Side-chain replacements in a nanobody against a DUF4440 protein

The starting design is a nanobody with no reliably predicted position on its target, a DUF4440 domain-containing protein from Actinomycetes. All structures here are computed, and all effects on binding are inferred from them rather than measured.

Target sequence: MLACDESFFGALLAADHDALGSILTHDFLIVDVMSGQVTGRDDLLAAVRSGELLFSEVAQYAGERSVRCRDRAAVVIGRTRMTMRFQGREATASSRYTHVYTRDGGRWRLMSAQRTPIAP

Starting nanobody: EVKLVESGGGLVQPGGSLRLSCAASGSLSHFRLVGWYRQTPGKQRDLVADIITFFPTKYGDSVKGRFTISRDNTKNTVYLQMNSLKPEDTAVYYCYGVTFPGNGYWGQGTQVTVSS

Computed backbone of the complex, before any changes:
């Protein structure tokens, strides 16, 4: 399960939309805490595929990660520092995240994600 | 076809307030970027404010603390609340948006005039 969470961030950094697609559930949603916008699986994958969502840095803090499992569900709370690019803009943010995983066919897949920014 | 239509411009006294609206013909949730630019005659368009998915809200330096951008996906509308207006805020204000995958769309513009 933690390996799946590491693979998710690795796929973002590598812009590997195929790997990302294999990690996400078909009904995956992510909530953007900056705008309140909800982004679905297909929109996220399309943005990665087109090169419009790019990450130049993803730092994970393994010592600040917790996992809670109940049957076929797992909740990961962790911390990252990520640098993103869009339309010539670059932004770096530290965030505390919640990832909700579900087990399907013996594999953990990411069903929901949300971030809270950490003030500098 | 995606269409952005601005409204709410007009004449206002210095120190006054206006609220601009930008209505999207399709679902606003498909826009990764929504924002406002302004243009005075003989100048290029300057960023006023934008909201980009996963990015902090950005404001132009001259409007920070006075202007607030927001979006309401249920109404398919982007707002610009303009407070403490100054004569230098006089411009045509344009709504701008970028969808997934990234095509950019401009509105027609709405005139804001700040004059005593």
């Amino acid at each position: 399960m933690l390996a799946c969470d590491e693979s998710f961030f690795g796929a973002l950094l590598a812009a590997d939309h195929d790997a990302l697609g294999s990690i996400l559930t078909h009904d995956f949603l992510i909530v953007d805490v900056m705008s309140g916008q909800v982004t679905g699986r297909d929109d996220l994958l399309a943005a990665v595929r087109s090169g419009e969502l790019l990450f130049s840095e993803v730092a994970q803090y393994a010592g600040e990660r917790s996992v809670r499992c109940r049957d076929r569900a797992a909740v990961v709370i962790g911390r990252t520092r990520m640098t993103m690019r869009f339309q010539g803009r670059e932004a770096t943010a530290s965030s505390r995240y919640t990832h909700v995983y579900t087990r399907d066919g013996g594999r953990w897949r990411l069903m929901s994600a949300q971030r809270t920014p950490i003030a500098p | 076809e995606v269409k952005l239509v601005e409204s709410g411009g007009g004449l206002v006294q210095p120190g006054g307030s206006l609220r601009l609206s930008c209505a999207a013909s399709g679902s606003l949730s498909h826009f990764r970027l929504v924002g406002w630019y302004r243009q005075t005659p003989g100048k290029q368009r300057d960023l006023v404010a934008d909201i980009i998915t996963f990015f902090p809200t950005k404001y132009g330096d001259s409007v920070k603390g006075r202007f607030t951008i927001s979006r309401d996906n249920t109404k398919n509308t982007v707002y610009l609340q303009m407070n403490s207006l100054k004569p230098e805020d006089t411009a045509v204000y344009y709504c701008y948006g970028v969808t997934f995958p990234g095509n950019g769309y401009w509105g027609q513009g709405t005139q804001v005039t700040v004059s005593s």

Residues are numbered sequentially along each chain, without an antibody numbering scheme. Each variant is made from, and compared with, the best design so far, called the reference.

The first variant combines F54R in the nanobody's CDR2 loop with F100Y in CDR3. Neither phenylalanine has known contacts, since the reference has no settled pose. The variant is predicted to bind more weakly and is also unplaced. Both replacements add polarity, but their effects cannot be separated.

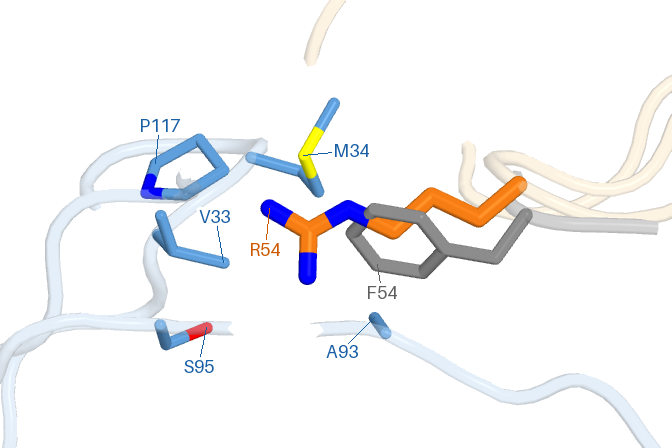
F54R near target V33, M34 and A93, with the old binder laid onto the new pose (old side chain gray, new one orange, target residues blue). Here and below, any dashes link polar atoms that lie close in one sampled model; the discussion ignores those that don't recur across predictions.

I52R exchanges a branched hydrocarbon in CDR2, again without assigned partners, for a long, positive side chain. Predicted binding is weaker. No dependable pose emerges, so a poor tolerance for bulk or charge here is only a possibility.

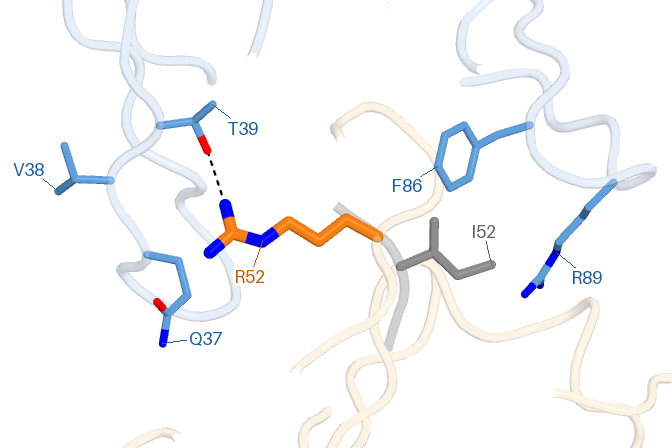
I52R with target Q37, T39, F86 and R89.

F54I keeps position 54 hydrophobic but removes its ring. This variant is predicted to bind more weakly, and its placement stays uncertain. Hydrophobicity alone does not seem to reproduce what phenylalanine offers.

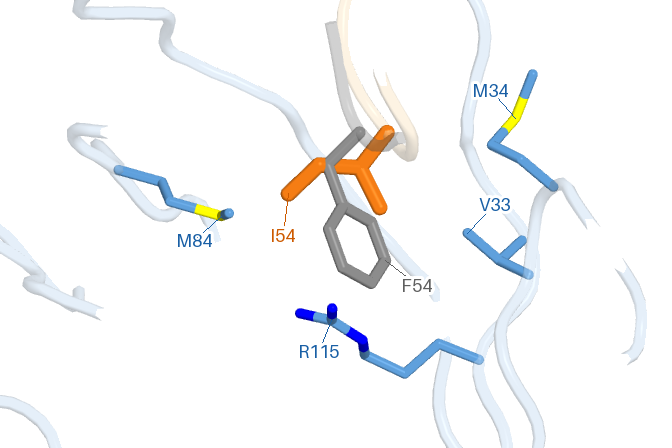
F54I near target V33, M34 and M84, with the old binder laid onto the new pose.

F55L makes a similar exchange at the next CDR2 position, whose partners are equally unknown. The prediction is for weaker binding, with no trustworthy contacts to explain it.

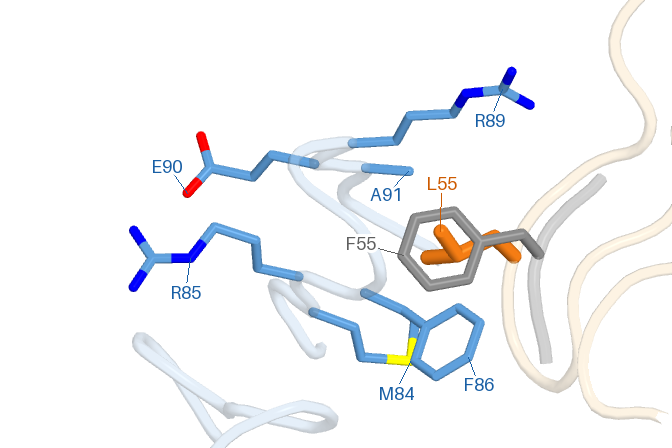
F55L with target M84, F86, R89 and A91.

L33F in CDR1 and I51F in CDR2 together put aromatic rings in place of two aliphatic residues with no established contacts. The pair is predicted to bind more weakly and remains unplaced. Either ring might crowd the nanobody's own loops.

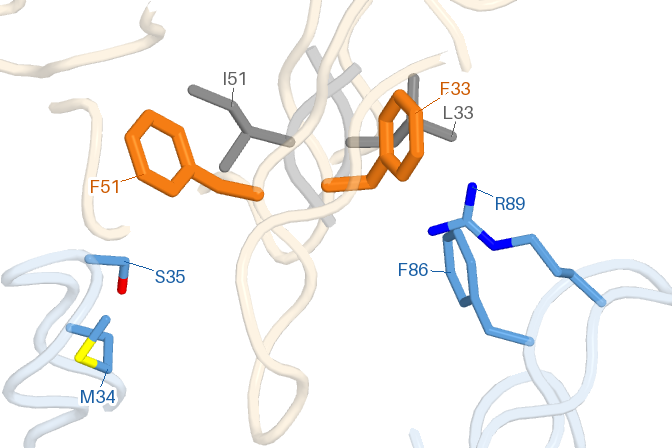
L33F and I51F with target M34, S35, F86 and R89.

F55I replaces the nanobody's F55 with a side chain that branches close to the backbone. Modelled binding is weaker, and the pose is unresolved. Like leucine, isoleucine may lack the ring's broad, flat surface.

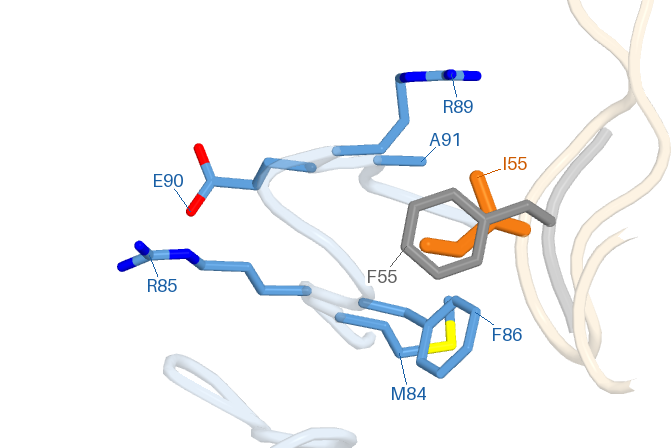
F55I with target M84, F86, R89 and A91.

R32Y trades a CDR1 arginine of unknown contacts for an uncharged aromatic residue. Predicted binding is about the same. The variant does adopt a definite pose, in which Y32 hydrogen-bonds to target loop residues E52 and Q87 and rests against target F86. These contacts bring no clear gain, and the replacement is not kept.

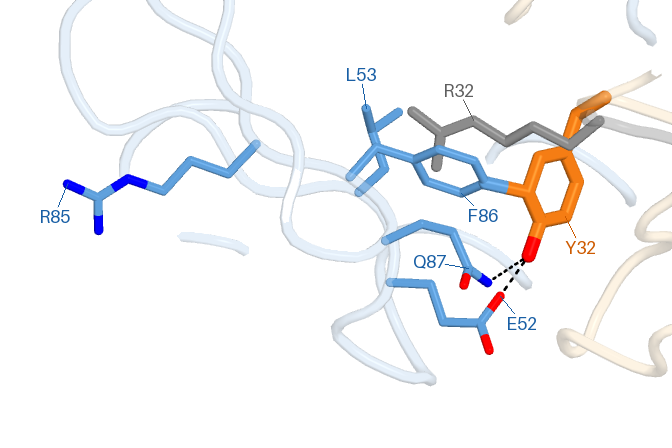
R32Y with target E52, F86 and Q87.

F54G removes the side chain at nanobody position 54 altogether. The variant is predicted to bind about as tightly as the reference, which stays in place. Since neither has a reliable pose, the tie says little about the ring's role.

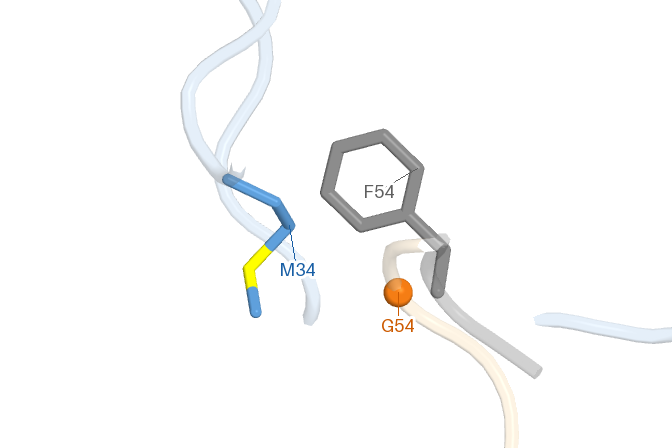
F54G near target M34, with the old binder laid onto the new pose.

F55V puts a small, branched residue in place of the nanobody's F55. It is expected to bind more weakly. The pose is still uncertain, but all three aliphatic substitutes have fallen short, suggesting that size or aromatic shape matters.

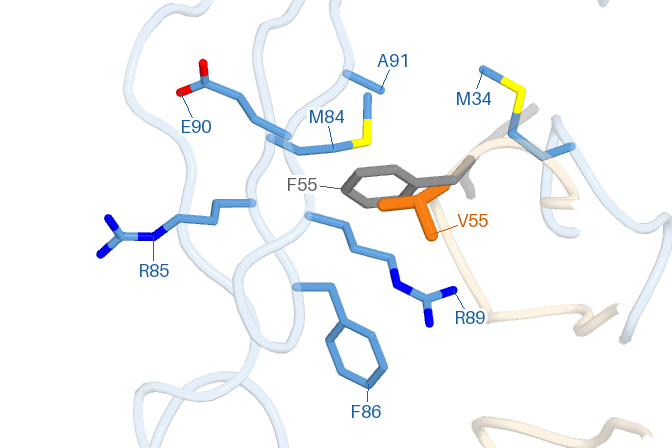
F55V with target M84, F86, R89 and A91.

I52V shortens the CDR2 isoleucine, still without known partners, by one carbon. The variant is predicted to bind more tightly and becomes the reference. The nanobody now has a well-defined pose, with V52 against F86 on a target strand. Given the result with arginine, a compact hydrophobic residue probably fits best beside this ring.

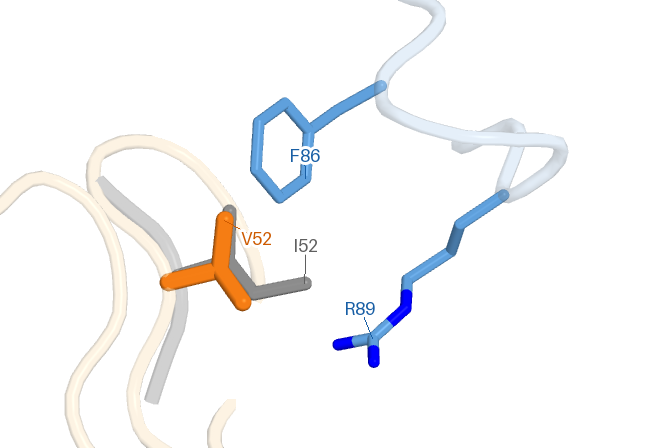
I52V with target F86 and R89.

F54H alters a residue whose surroundings are now visible. The nanobody's F54 lies against target I30, D32 and L53, and a backbone hydrogen bond links it to D32. With histidine, predicted binding is far weaker and the defined pose is lost. A smaller, polar ring is probably a poor partner for I30 and L53.

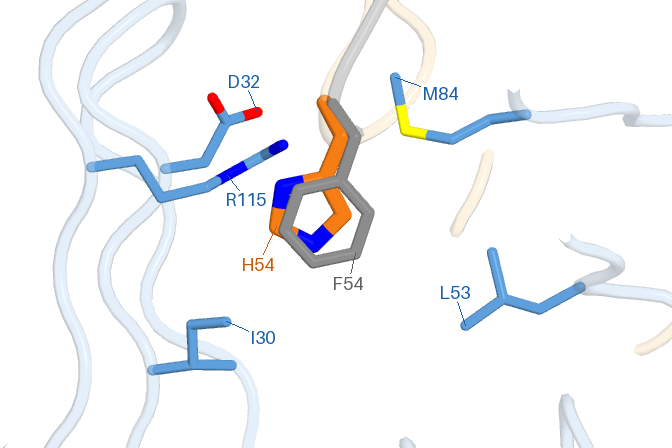
F54H with target I30, D32 and L53, the variant laid onto the earlier design's pose.

F54S places a small hydroxyl side chain at the same site. It is predicted to bind far more weakly and cannot be placed reliably. Serine would leave the hydrophobic patch uncovered. Glycine may have cost little earlier because there was then no settled interface to lose.

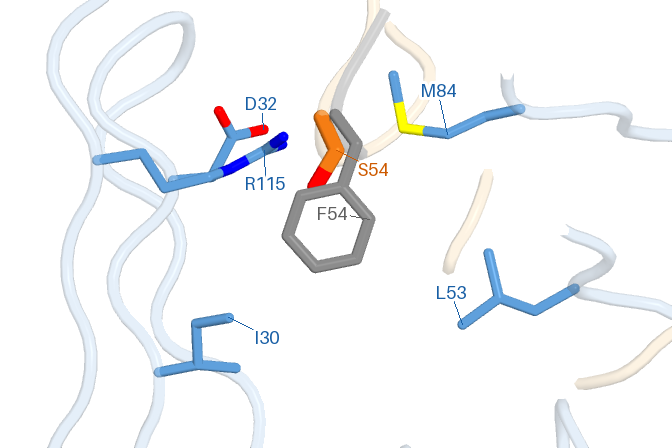
F54S with target I30, D32 and L53, the variant laid onto the earlier design's pose.

F55Y adds a hydroxyl to a nanobody ring that contacts target strand residues M84, R85, F86, R89, E90 and A91. The computed result is weaker binding, and the pose becomes uncertain. The site may lack room or a hydrogen-bonding partner for the hydroxyl, so aromatic character alone seems insufficient.

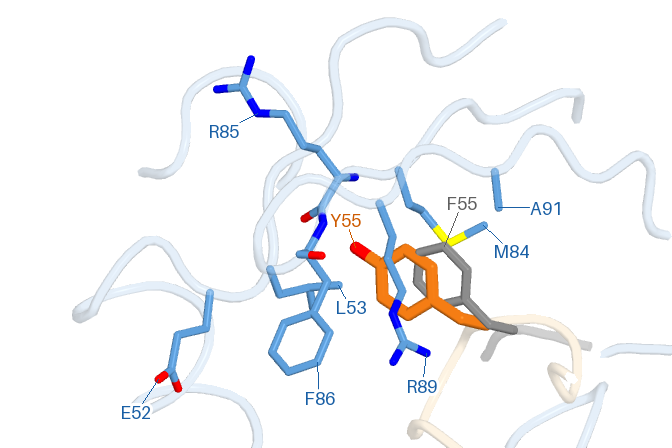
F55Y with target M84, F86, R89 and A91.

D50Q neutralizes a CDR2 aspartate that forms a salt bridge with target R89. This variant is predicted to bind more tightly and is carried forward. Q50 hydrogen-bonds to R89, which also gains a backbone hydrogen bond with the nanobody's P56. Nanobody F54 and P101 newly touch target L44 and A46, respectively. The longer, neutral amide may let the loops settle more closely while costing less to remove from water.

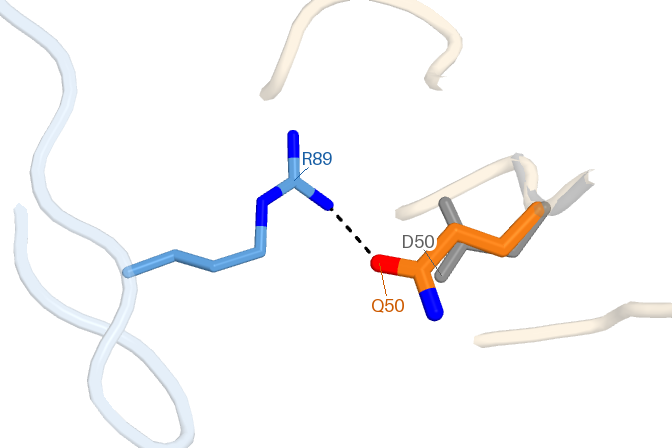
D50Q with target R89.

The next variant pairs R32L in CDR1 with P101S in CDR3. R32 hydrogen-bonds to the backbone of target E52 and leans on F86, while P101 contacts target A46 and has a backbone hydrogen bond with S50. Predicted binding is tighter, and both replacements enter the reference. L32 keeps the contact with F86, whereas S101 only grazes target A46, S50 and E52. Nanobody F100 gains a hydrogen bond between its backbone and that of target A47, although F54 loses touch with target L44. Leucine may suit the aromatic neighbor, or serine may free CDR3 to approach the helix, but neither can be credited alone.

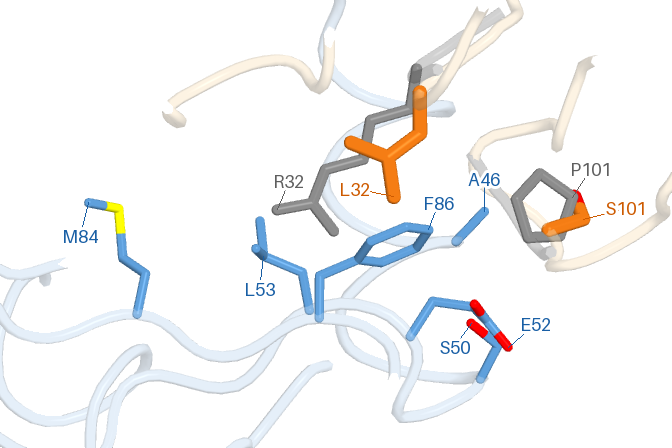
R32L and P101S with target A46, S50, E52 and F86.

K58W in CDR2 is combined with F100S in CDR3. K58 lies against target R89, and F100 covers target T39, D43 and A47. The combination is predicted to bind more weakly. W58 still meets R89, and S100 keeps the backbone bond to A47 while hydrogen-bonding to target D43 and, through a backbone bond, S50. Nanobody L32 and F54 also reach target A47 and L44, respectively. These additions may not repay the lost ring packing, though the tryptophan could also be responsible.

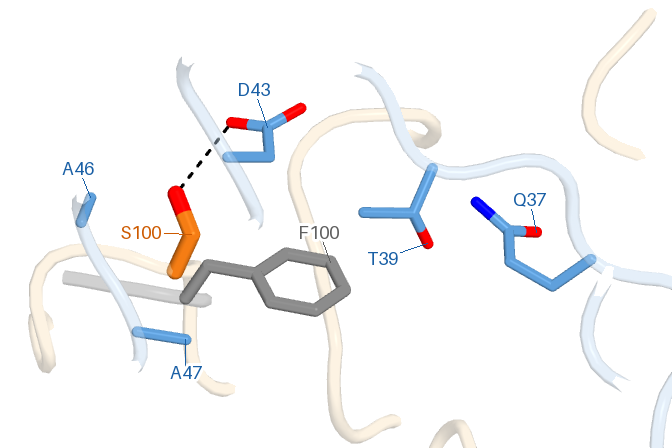
F100S with target T39, D43, A46 and A47.

L33M gives an unbranched side chain to a CDR1 position that touches target F86. The variant is predicted to bind more tightly and becomes the reference. M33 retains that contact, while nanobody L32 now meets target E52 and framework R71 meets target Q37. A backbone hydrogen bond between nanobody S29 and Q37 disappears. Flexible methionine may adapt to F86 better than leucine or the rigid phenylalanine tried earlier with I51F.

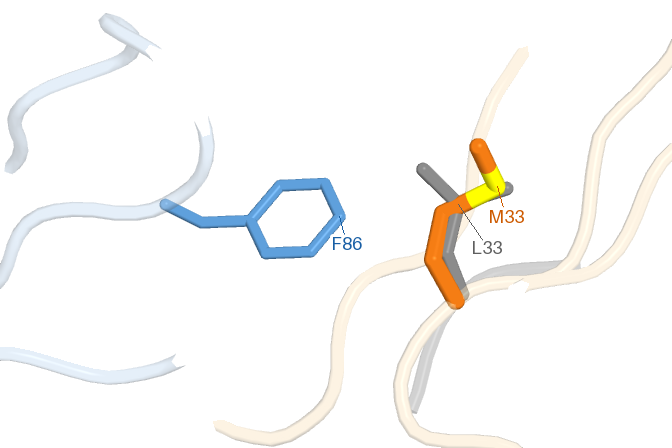
L33M with target F86.

T57E introduces a negative charge at a CDR2 position that only brushes target R89. Predicted binding is essentially unchanged, and the replacement is not retained. E57 remains at the margin and forms no salt bridge, which probably explains the lack of effect.

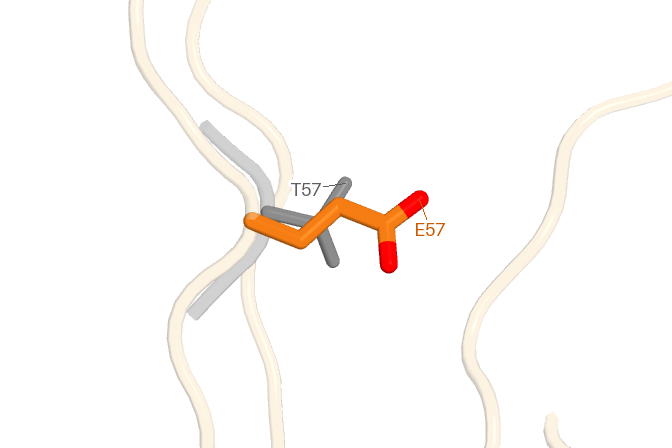
T57E, with no target residue close enough to be drawn.

F54N substitutes a small amide for the nanobody ring resting on target I30, D32 and L53. Binding is predicted to be far weaker, and no reliable pose remains. As with histidine and serine, a polar group apparently cannot replace the hydrophobic packing.

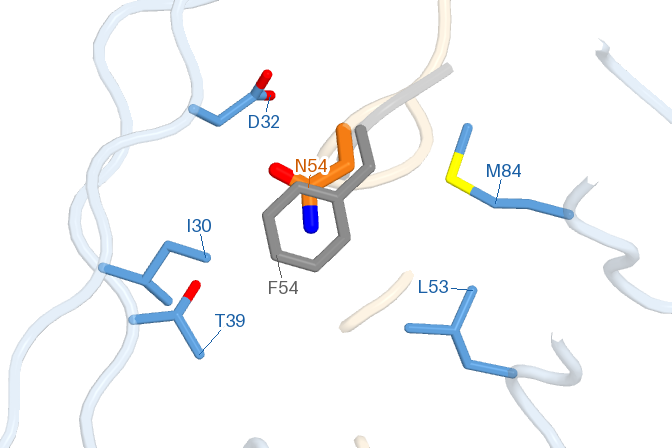
F54N with target I30, D32 and L53, the variant laid onto the earlier design's pose.

The best design overall carries R32L, L33M, D50Q, I52V and P101S. It has a confidently modelled interface and is predicted to bind far more tightly than the start.

Final nanobody: EVKLVESGGGLVQPGGSLRLSCAASGSLSHFLMVGWYRQTPGKQRDLVAQIVTFFPTKYGDSVKGRFTISRDNTKNTVYLQMNSLKPEDTAVYYCYGVTFSGNGYWGQGTQVTVSS

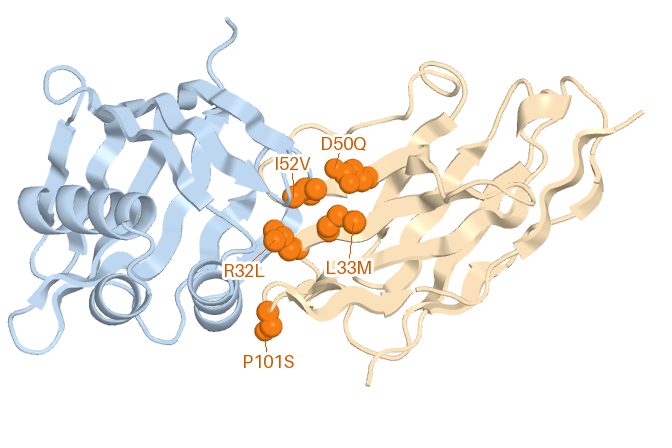
The final complex, with the target pale blue, the nanobody pale orange and the side chains that differ from the start as orange spheres.

The predictions favor a binder that surrounds target F86 with hydrophobic side chains, here L32, M33, V52, F55 and V98, with a compact residue at 52 and a flexible one at 33. They favor phenylalanine at binder position 54, against target I30, D32 and L53, and at 55, against L53 and the stretch from M84 to A91. Binder F100 covers target T39, D43 and A47 and makes backbone hydrogen bonds with the helix, although its ring was never replaced on its own.

Among the polar contacts, the models prefer neutral glutamine to aspartate at binder position 50, facing target R89. Binder H30 and N73 hydrogen-bond to target D43 and Q37, respectively, but their importance is untested. The predictions argue against polar residues at binder position 54, aliphatic residues or tyrosine at 55, and arginine at 52, and they show no benefit from a negative charge at 57.